Designing a nanobody against ribonuclease Sa3

A histidine in a surface loop of the bacterial guanyl-specific ribonuclease Sa3 meets all three binding loops of the nanobody considered here. Its ring offers both hydrogen-bonding nitrogens and a flat face for packing. All structures and binding effects described below are computed estimates, and only experiments could confirm them.

Target sequence: MGTVRESRLPVEARRTLVLIDKGGPFPYAKDGVVFGNFEGHLPKHRRGYYHEYTVSTPGSHDRGARRMVTGQGGEIYYTDDHYNSFRAVLR

Starting nanobody: QVQLVESGGGLVQAGGSLRLSCGASGTIGDIEEMGWYRQASGKQRELVASIFSGGSTRYADSVKGRFTISRDNAKNTVYLQMNSLKPEDTAVYYCKAHVLFPRESNPYWGQGTQVTVSS

This is the structural model for those sequences.
């Protein structure tokens, strides 16, 4: 799995990280729902281990394809292709 | 439970056109994204095109300008218009839907439809 430094993320992704660190409030109703990892792109863990958050796409009227996914161990993953691939976020 | 049914695949000459359809049925959360992936023999499954409920689209570079995705939200149906088909487009085409439930989101896949483009 590739990596990306937090400082190299888009500004919208960095804003999402700030909200995650604070525990919200989140701008999208589905922010914080369970990410099931059913396709196994992330390390295997029990259901409920991963949660997902929207990274807003400038100019979009919908949630777009960008997401932050967090793990219970403090892991952070970023996808810009709607869960098809991820990079681990280095803080 | 969500079920996806693809149709419209088949055999076509290079330069020809096909239109794929995929309908979603069953007990349904909000379908955030629907789209098409393809898998050629011996290759990884790859995104072809997808469309979000708000109308945003994504296309693989290899199909831009030739393929058009569209969606009928009232029917939970996605369409892929494939023009100027090339032998390289030969693959099994799978419909995918990403569904939002109150507490989670899940992907669902169709069974696939074969598209074969002869030279």
């Amino acid at each position: 799995m590739g990596t990306v430094r937090e400082s190299r993320l888009p500004v919208e992704a960095r804003r999402t990280l700030v909200l995650i660190d604070k525990g919200g409030p989140f701008p999208y109703a589905k922010d914080g729902v369970v990410f099931g990892n059913f396709e196994g792109h992330l390390p295997k863990h029990r259901r409920g281990y991963y949660h997902e958050y929207t990274v807003s796409t400038p100019g979009s009227h919908d949630r777009g394809a960008r997401r932050m996914v967090t793990g219970q161990g403090g892991e952070i993953y970023y996808t810009d292709d709607h869960y098809n691939s991820f990079r681990a976020v280095l803080r | 439970q969500v079920q996806l049914v693809e149709s419209g695949g088949g055999l076509v000459q290079a330069g020809g056109s096909l239109r794929l359809s995929c309908g979603a049925s069953g007990t349904i959360g909000d379908i955030e994204e629907m789209g098409w992936y393809r898998q050629a023999s011996g290759k990884q499954r790859e995104l072809v095109a997808s469309i979000f409920s708000g109308g945003s689209t994504r296309y693989a570079d290899s199909v831009k300008g030739r393929f058009t995705i569209s969606r009928d939200n009232a029917k939970n149906t996605v369409y892929l218009q494939m023009n100027s088909l090339k032998p390289e487009d030969t693959a099994v085409y799978y419909c995918k839907a990403h569904v939002l439930f109150p507490r989670e989101s899940n992907p669902y896949w169709g069974q696939g439809t074969q598209v074969t483009v002869s030279s």

Residues are numbered sequentially along each chain, not by an antibody scheme. In the starting model, the histidine, target His82, touches binder Glu32 and Glu33 in CDR1, Phe52 in CDR2 and His98 in CDR3. The rest of CDR3 runs past target Lys30, pairs backbone to backbone with a strand at target Val34, and continues to target Phe38 and Glu39. Each design is made from, and compared with, the best one so far, called the parent sequence.

1. E33D is predicted to weaken binding. Binder Glu33 hydrogen-bonds to target His82 and rests against it, and aspartate does the same with a side chain one methylene shorter. Binder Phe52 even gains contact with target Asp62, so the contacts do not explain the decline. The parent sequence is kept.

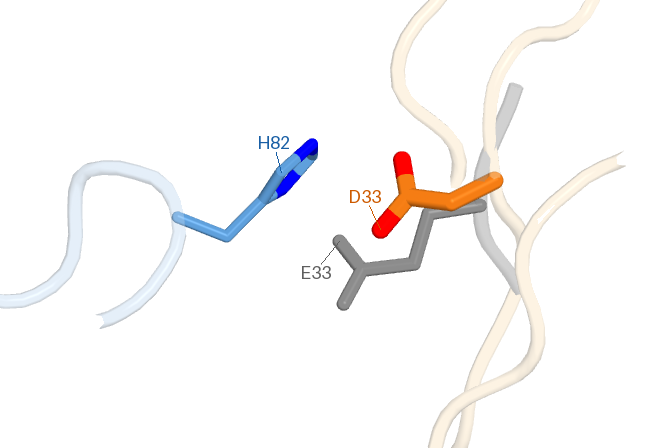
E33D beside target His82, with the old side chain in gray, the new one in orange and the target in blue. The close-ups each come from a single predicted structure, whose polar contacts are dashed; a bond that most other predictions lack is treated as absent in the text.

2. The design carrying E32D + E33D is predicted to bind far more weakly. In the parent sequence, binder Glu32 forms salt bridges with target Arg63 and Arg67, and both CDR1 glutamates hydrogen-bond to target His82. The variant cannot be placed reliably on the target, so its contacts are unknown. Shortening both side chains may leave the charges poorly positioned, and neither substitution is retained.

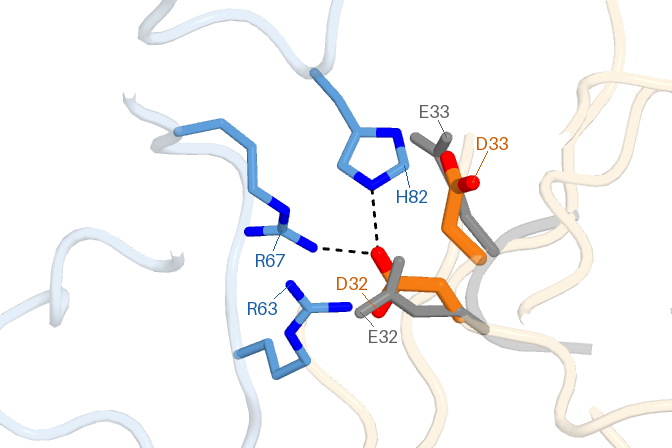
E32D + E33D with target Arg63, Arg67 and His82.

3. S56I + S105F is expected to give a much weaker binder. Binder Ser56 in CDR2 hydrogen-bonds to target Asp62, and Ser105 in CDR3 to target Glu52. No dependable model of the new complex emerges. Replacing hydroxyls with bulky hydrocarbons beside carboxylates is plausibly costly, but the cost cannot be assigned to either position. Both serines stay.

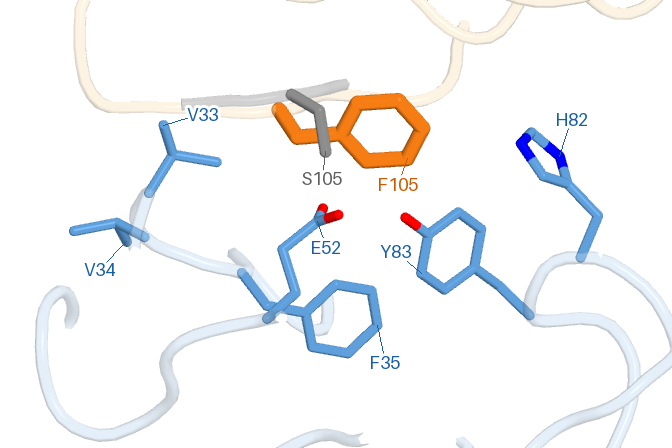
S105F among target Val33, Val34, Phe35, Glu52, His82 and Tyr83.

4. With R58V, the nanobody is predicted to bind more weakly. Binder Arg58 extends from CDR2 to lie against target Ala65 and hydrogen-bond to the backbone of target Asp81. Valine makes no lasting contact, probably because it is short and has no side-chain donor. Arginine is retained.

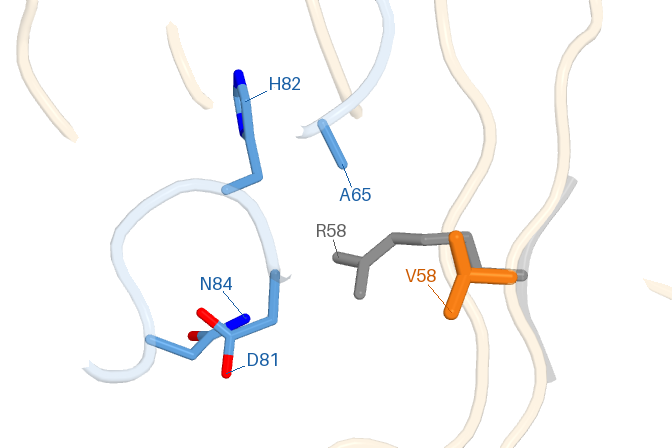
R58V near target Ala65, Asp81, His82 and Asn84.

5. F52A + N106W is predicted to weaken binding greatly. The ring of binder Phe52 covers target Gly64, Ala65 and His82, while binder Asn106 in CDR3 leans on target Phe38. Alanine may leave a gap and tryptophan may crowd its neighbors, but the modelled arrangement is too uncertain to test either idea. The pair is discarded.

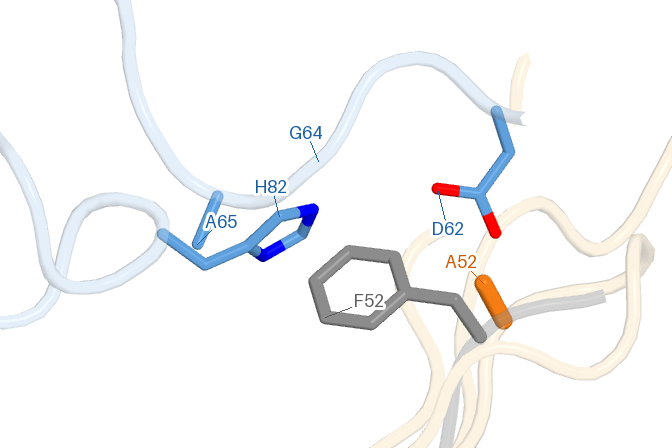
F52A with target Asp62, Gly64, Ala65 and His82.

6. The P107K design is expected to be a far weaker binder. Binder Pro107, near the end of CDR3, sits against target Phe38 and Glu39. Although a lysine might seem to suit that glutamate, the variant finds no convincing position on the target. Proline restricts the backbone as well as supplying a compact surface, so it may hold the loop in shape. It remains in the parent sequence.

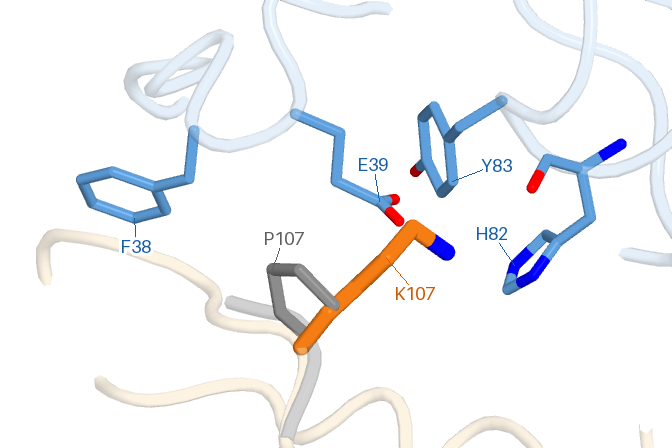
P107K laid onto the pose of the parent sequence, with target Phe38, Glu39, His82 and Tyr83.

7. N106R is predicted to strengthen binding. Binder residue 106 lies against target Phe38 both before and after the substitution, and no new partner appears. The long chain and flat guanidinium group of arginine may suit an aromatic ring better than a short amide does, although the contacts alone do not establish this. This design becomes the parent sequence.

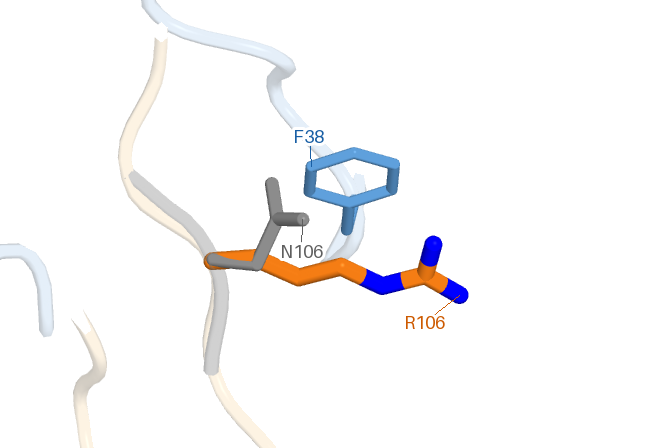
N106R beside target Phe38.

8. With P102Q + S105R, both in CDR3, the nanobody is predicted to bind more tightly. Binder Pro102 only grazes target Lys30 and Val33, and Gln102 has no persistent partner. Where binder Ser105 offers a hydrogen bond to target Glu52, Arg105 forms a salt bridge. It also packs against target Glu52 and Tyr83, hydrogen-bonds to that tyrosine, and pairs its backbone with that of target Val34, though it comes near the like charges of target Arg63 and Arg67. Elsewhere, binder Asp30 gains a salt bridge to target Lys30, binder Ser56 a backbone hydrogen bond to target Asp62, and binder Leu100 contact with target Val33. Hydrogen bonds from binder Glu32 to target His82 and from the backbone of binder Phe101 to target Lys30 disappear. The new contacts around position 105 offer a plausible explanation, but neither substitution is tested alone. Both are carried forward.

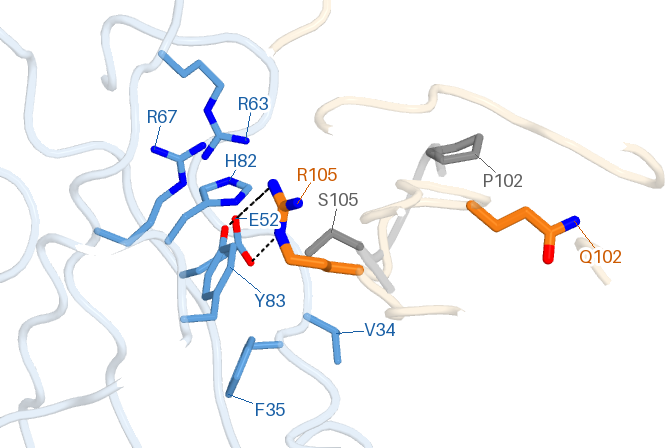
P102Q + S105R with target Val34, Phe35, Glu52, Arg63, Arg67, His82 and Tyr83.

9. L100I is expected to make a stronger binder. In CDR3, binder Leu100 touches target Lys30 and Val33, whereas Ile100 keeps only the lysine. Meanwhile, binder Glu32 regains its hydrogen bond to target His82, and binder Arg105 settles against target Phe35. Moving the side-chain branch closer to the backbone may therefore help by adjusting how neighboring residues sit. Ile100 joins the parent sequence.

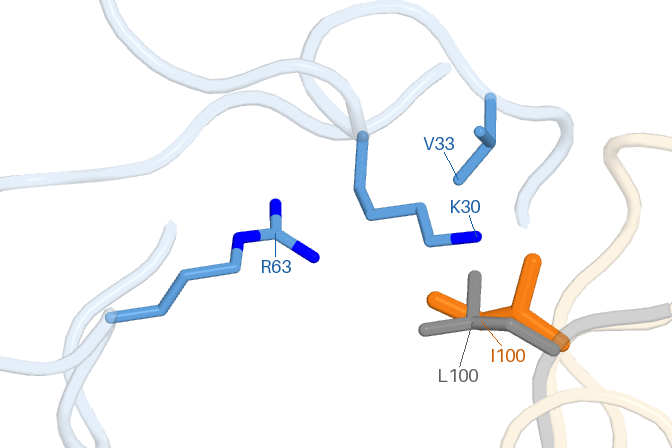
L100I near target Lys30, Val33 and Arg63.

10. The R103V design is predicted to bind more weakly. Binder Arg103 in CDR3 hydrogen-bonds to the backbones of target Ala29 and Asp31, lies along target Val33, and pairs its own backbone with that of target Val34. Valine preserves only the backbone pairing, suggesting that it is too short to add useful side-chain contact. The substitution is dropped.

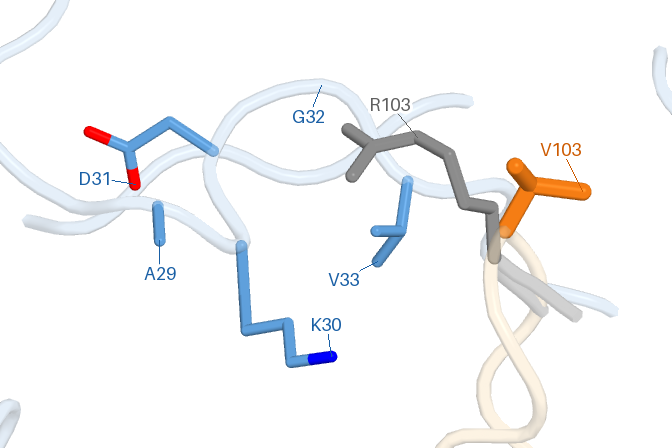
R103V beside the target segment from Ala29 to Val33.

11. S56T is predicted to leave binding about the same. Threonine keeps a hydroxyl and a hydrogen bond to target Asp62, although the bond from the binder backbone to that aspartate is lost. The position appears to accept an extra methyl group without benefiting from it, and the parent sequence keeps serine.

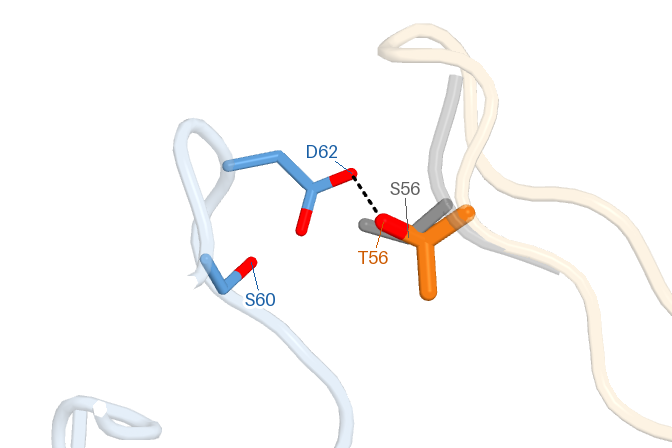
S56T with target Ser60 and Asp62.

12. With R103Q, the nanobody is expected to bind about as tightly as the parent sequence. Glutamine gives up the hydrogen bonds to target Ala29 and Asp31 but maintains contact with target Val33 and the backbone pairing with target Val34. Set beside the valine result, this suggests that covering target Val33 matters more than positive charge. The parent sequence is unchanged.

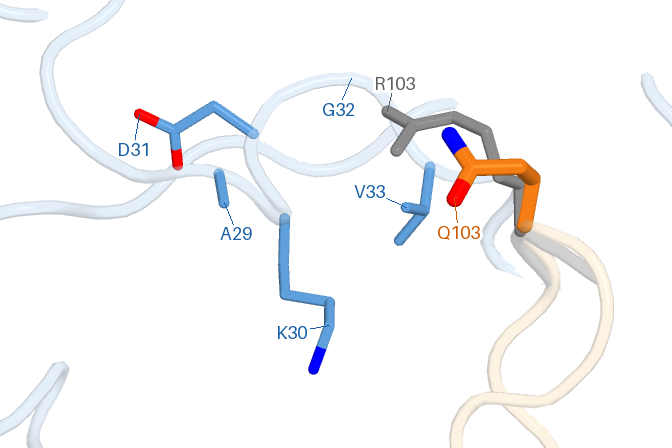
R103Q with target Ala29, Lys30, Asp31, Gly32 and Val33.

13. E33D, now made in the current parent sequence, is again predicted to weaken binding. Aspartate still touches and hydrogen-bonds to target His82. This time, however, binder Glu32 loses its hydrogen bond to that histidine, binder His98 no longer rests on it, and binder Arg58 releases the backbone of target Asp81. The shorter side chain may keep its own contact at its neighbors' expense. Glutamate stays.

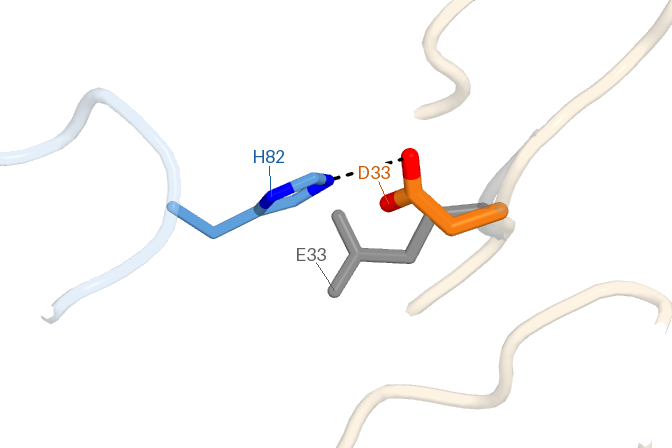
E33D next to target His82.

14. R103W brings essentially no change in predicted binding. Tryptophan spreads over target Gly32 and Val33 and retains the backbone pairing with target Val34, while the hydrogen bonds to target Ala29 and Asp31 are lost. Quite different side chains thus seem to serve here if they reach target Val33. Arginine remains in the parent sequence.

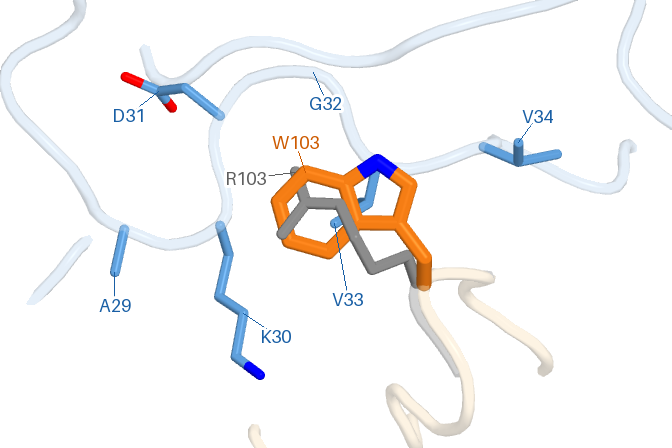
R103W along the target segment from Ala29 to Val34.

15. The F52Y + R105E design is expected to be a weaker binder. Binder Tyr52 covers the same target residues as phenylalanine. Binder Glu105 keeps contact with target Val34, Phe35 and Tyr83 and adds a backbone bond to target Gly36, but loses the salt bridge to target Glu52 and the hydrogen bond to target Tyr83. Binder Glu32 now lies near the like charge of target Glu52 and loses its bond to target His82, while binder Arg58 touches target Asp81 without hydrogen-bonding to it. Crowded negative charge is a reasonable explanation, though an effect of the tyrosine cannot be excluded. Neither substitution is kept.

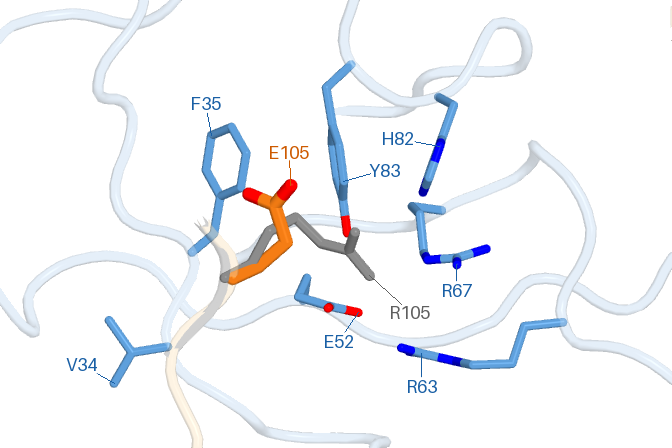
R105E among target Val34, Phe35, Glu52, Arg63, Arg67, His82 and Tyr83.

16. R58Y is predicted to weaken binding. The hydrogen bond from binder Arg58 to the backbone of target Asp81 disappears, and tyrosine finds no stable partner. Since valine also loses this bond, the position seems to call for a long, flexible donor that bulk cannot replace. The parent sequence stands.

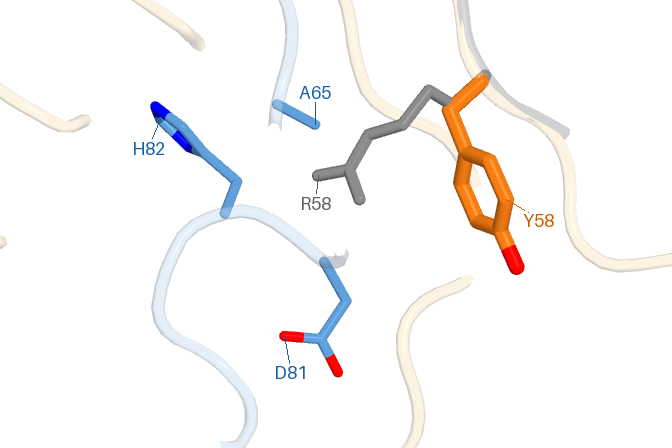
R58Y near target Ala65, Asp81 and His82.

17. The D30K design is predicted to bind more weakly. Binder Asp30 in CDR1 rests against target Lys30 and forms a salt bridge with it. The substituted lysine scarcely brushes the target lysine, consistent with attraction giving way to repulsion. Aspartate is retained.

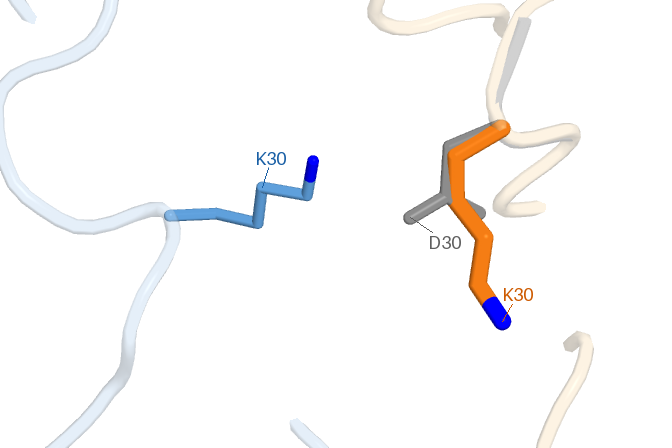
Binder substitution D30K opposite target Lys30.

18. E33N + R105K is expected to produce a much weaker binder. Binder Asn33 still touches target His82 but no longer hydrogen-bonds to it. Binder Lys105 reproduces most of the arginine's contacts, including the salt bridge to target Glu52, but misses target Phe35. Binder Glu32 loses its bond to target His82 and sits near the like charge of target Glu52, and binder Arg58 loses its bond to target Asp81. Disruption around the histidine may contribute, but the effects of the two substitutions cannot be separated. Both are set aside.

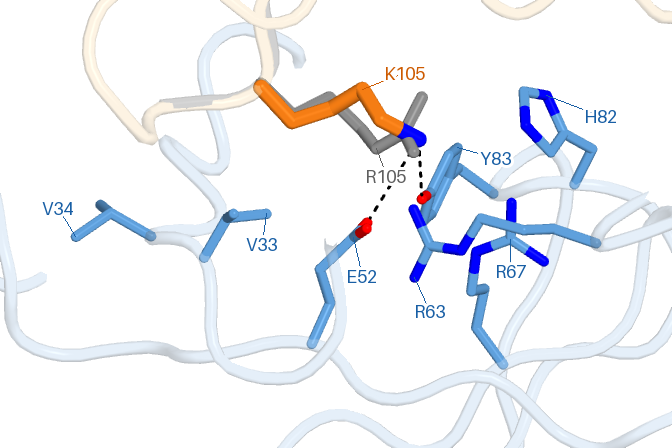
R105K with target Val33, Val34, Glu52, Arg63, Arg67, His82 and Tyr83.

The best design overall is design 9, which carries L100I + P102Q + S105R + N106R, all in CDR3. It is predicted to bind far more tightly than the starting nanobody, and its interface is modelled with confidence.

Final sequence: QVQLVESGGGLVQAGGSLRLSCGASGTIGDIEEMGWYRQASGKQRELVASIFSGGSTRYADSVKGRFTISRDNAKNTVYLQMNSLKPEDTAVYYCKAHVIFQRERRPYWGQGTQVTVSS

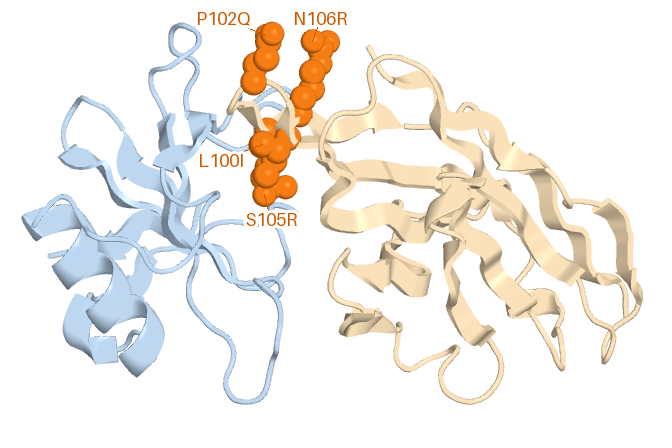
The whole final complex, with the target in pale blue, the binder in pale orange and the side chains that differ from the start as orange spheres.

The predictions favor a binder that surrounds target His82 and lays CDR3 along the strand containing target Val34. Around the histidine, they favor glutamates at binder positions 32 and 33, the former also pairing with target Arg63 and Arg67, alongside the rings of binder Phe52 and His98. An acidic residue at binder position 30 suits target Lys30, and arginine at 58 reaches the backbone of target Asp81. Binder Tyr37, Lys96, Glu104 and Trp109 add polar contacts whose importance is untested.

Within CDR3, the predictions favor isoleucine at 100, and arginine at 106 followed by proline at 107 against target Phe38. Arginine at 105, introduced together with glutamine at 102, complements target Glu52 and Tyr83. There is latitude at binder position 103, provided the side chain reaches target Val33, and at 56, where serine and threonine fare alike. The changes to avoid in the binder are shortening the CDR1 glutamates, reversing the charge of Asp30, replacing Arg58 or Pro107, and placing valine at 103. Paired substitutions also suggest, less firmly, keeping hydrophobic or acidic side chains away from the target's carboxylates.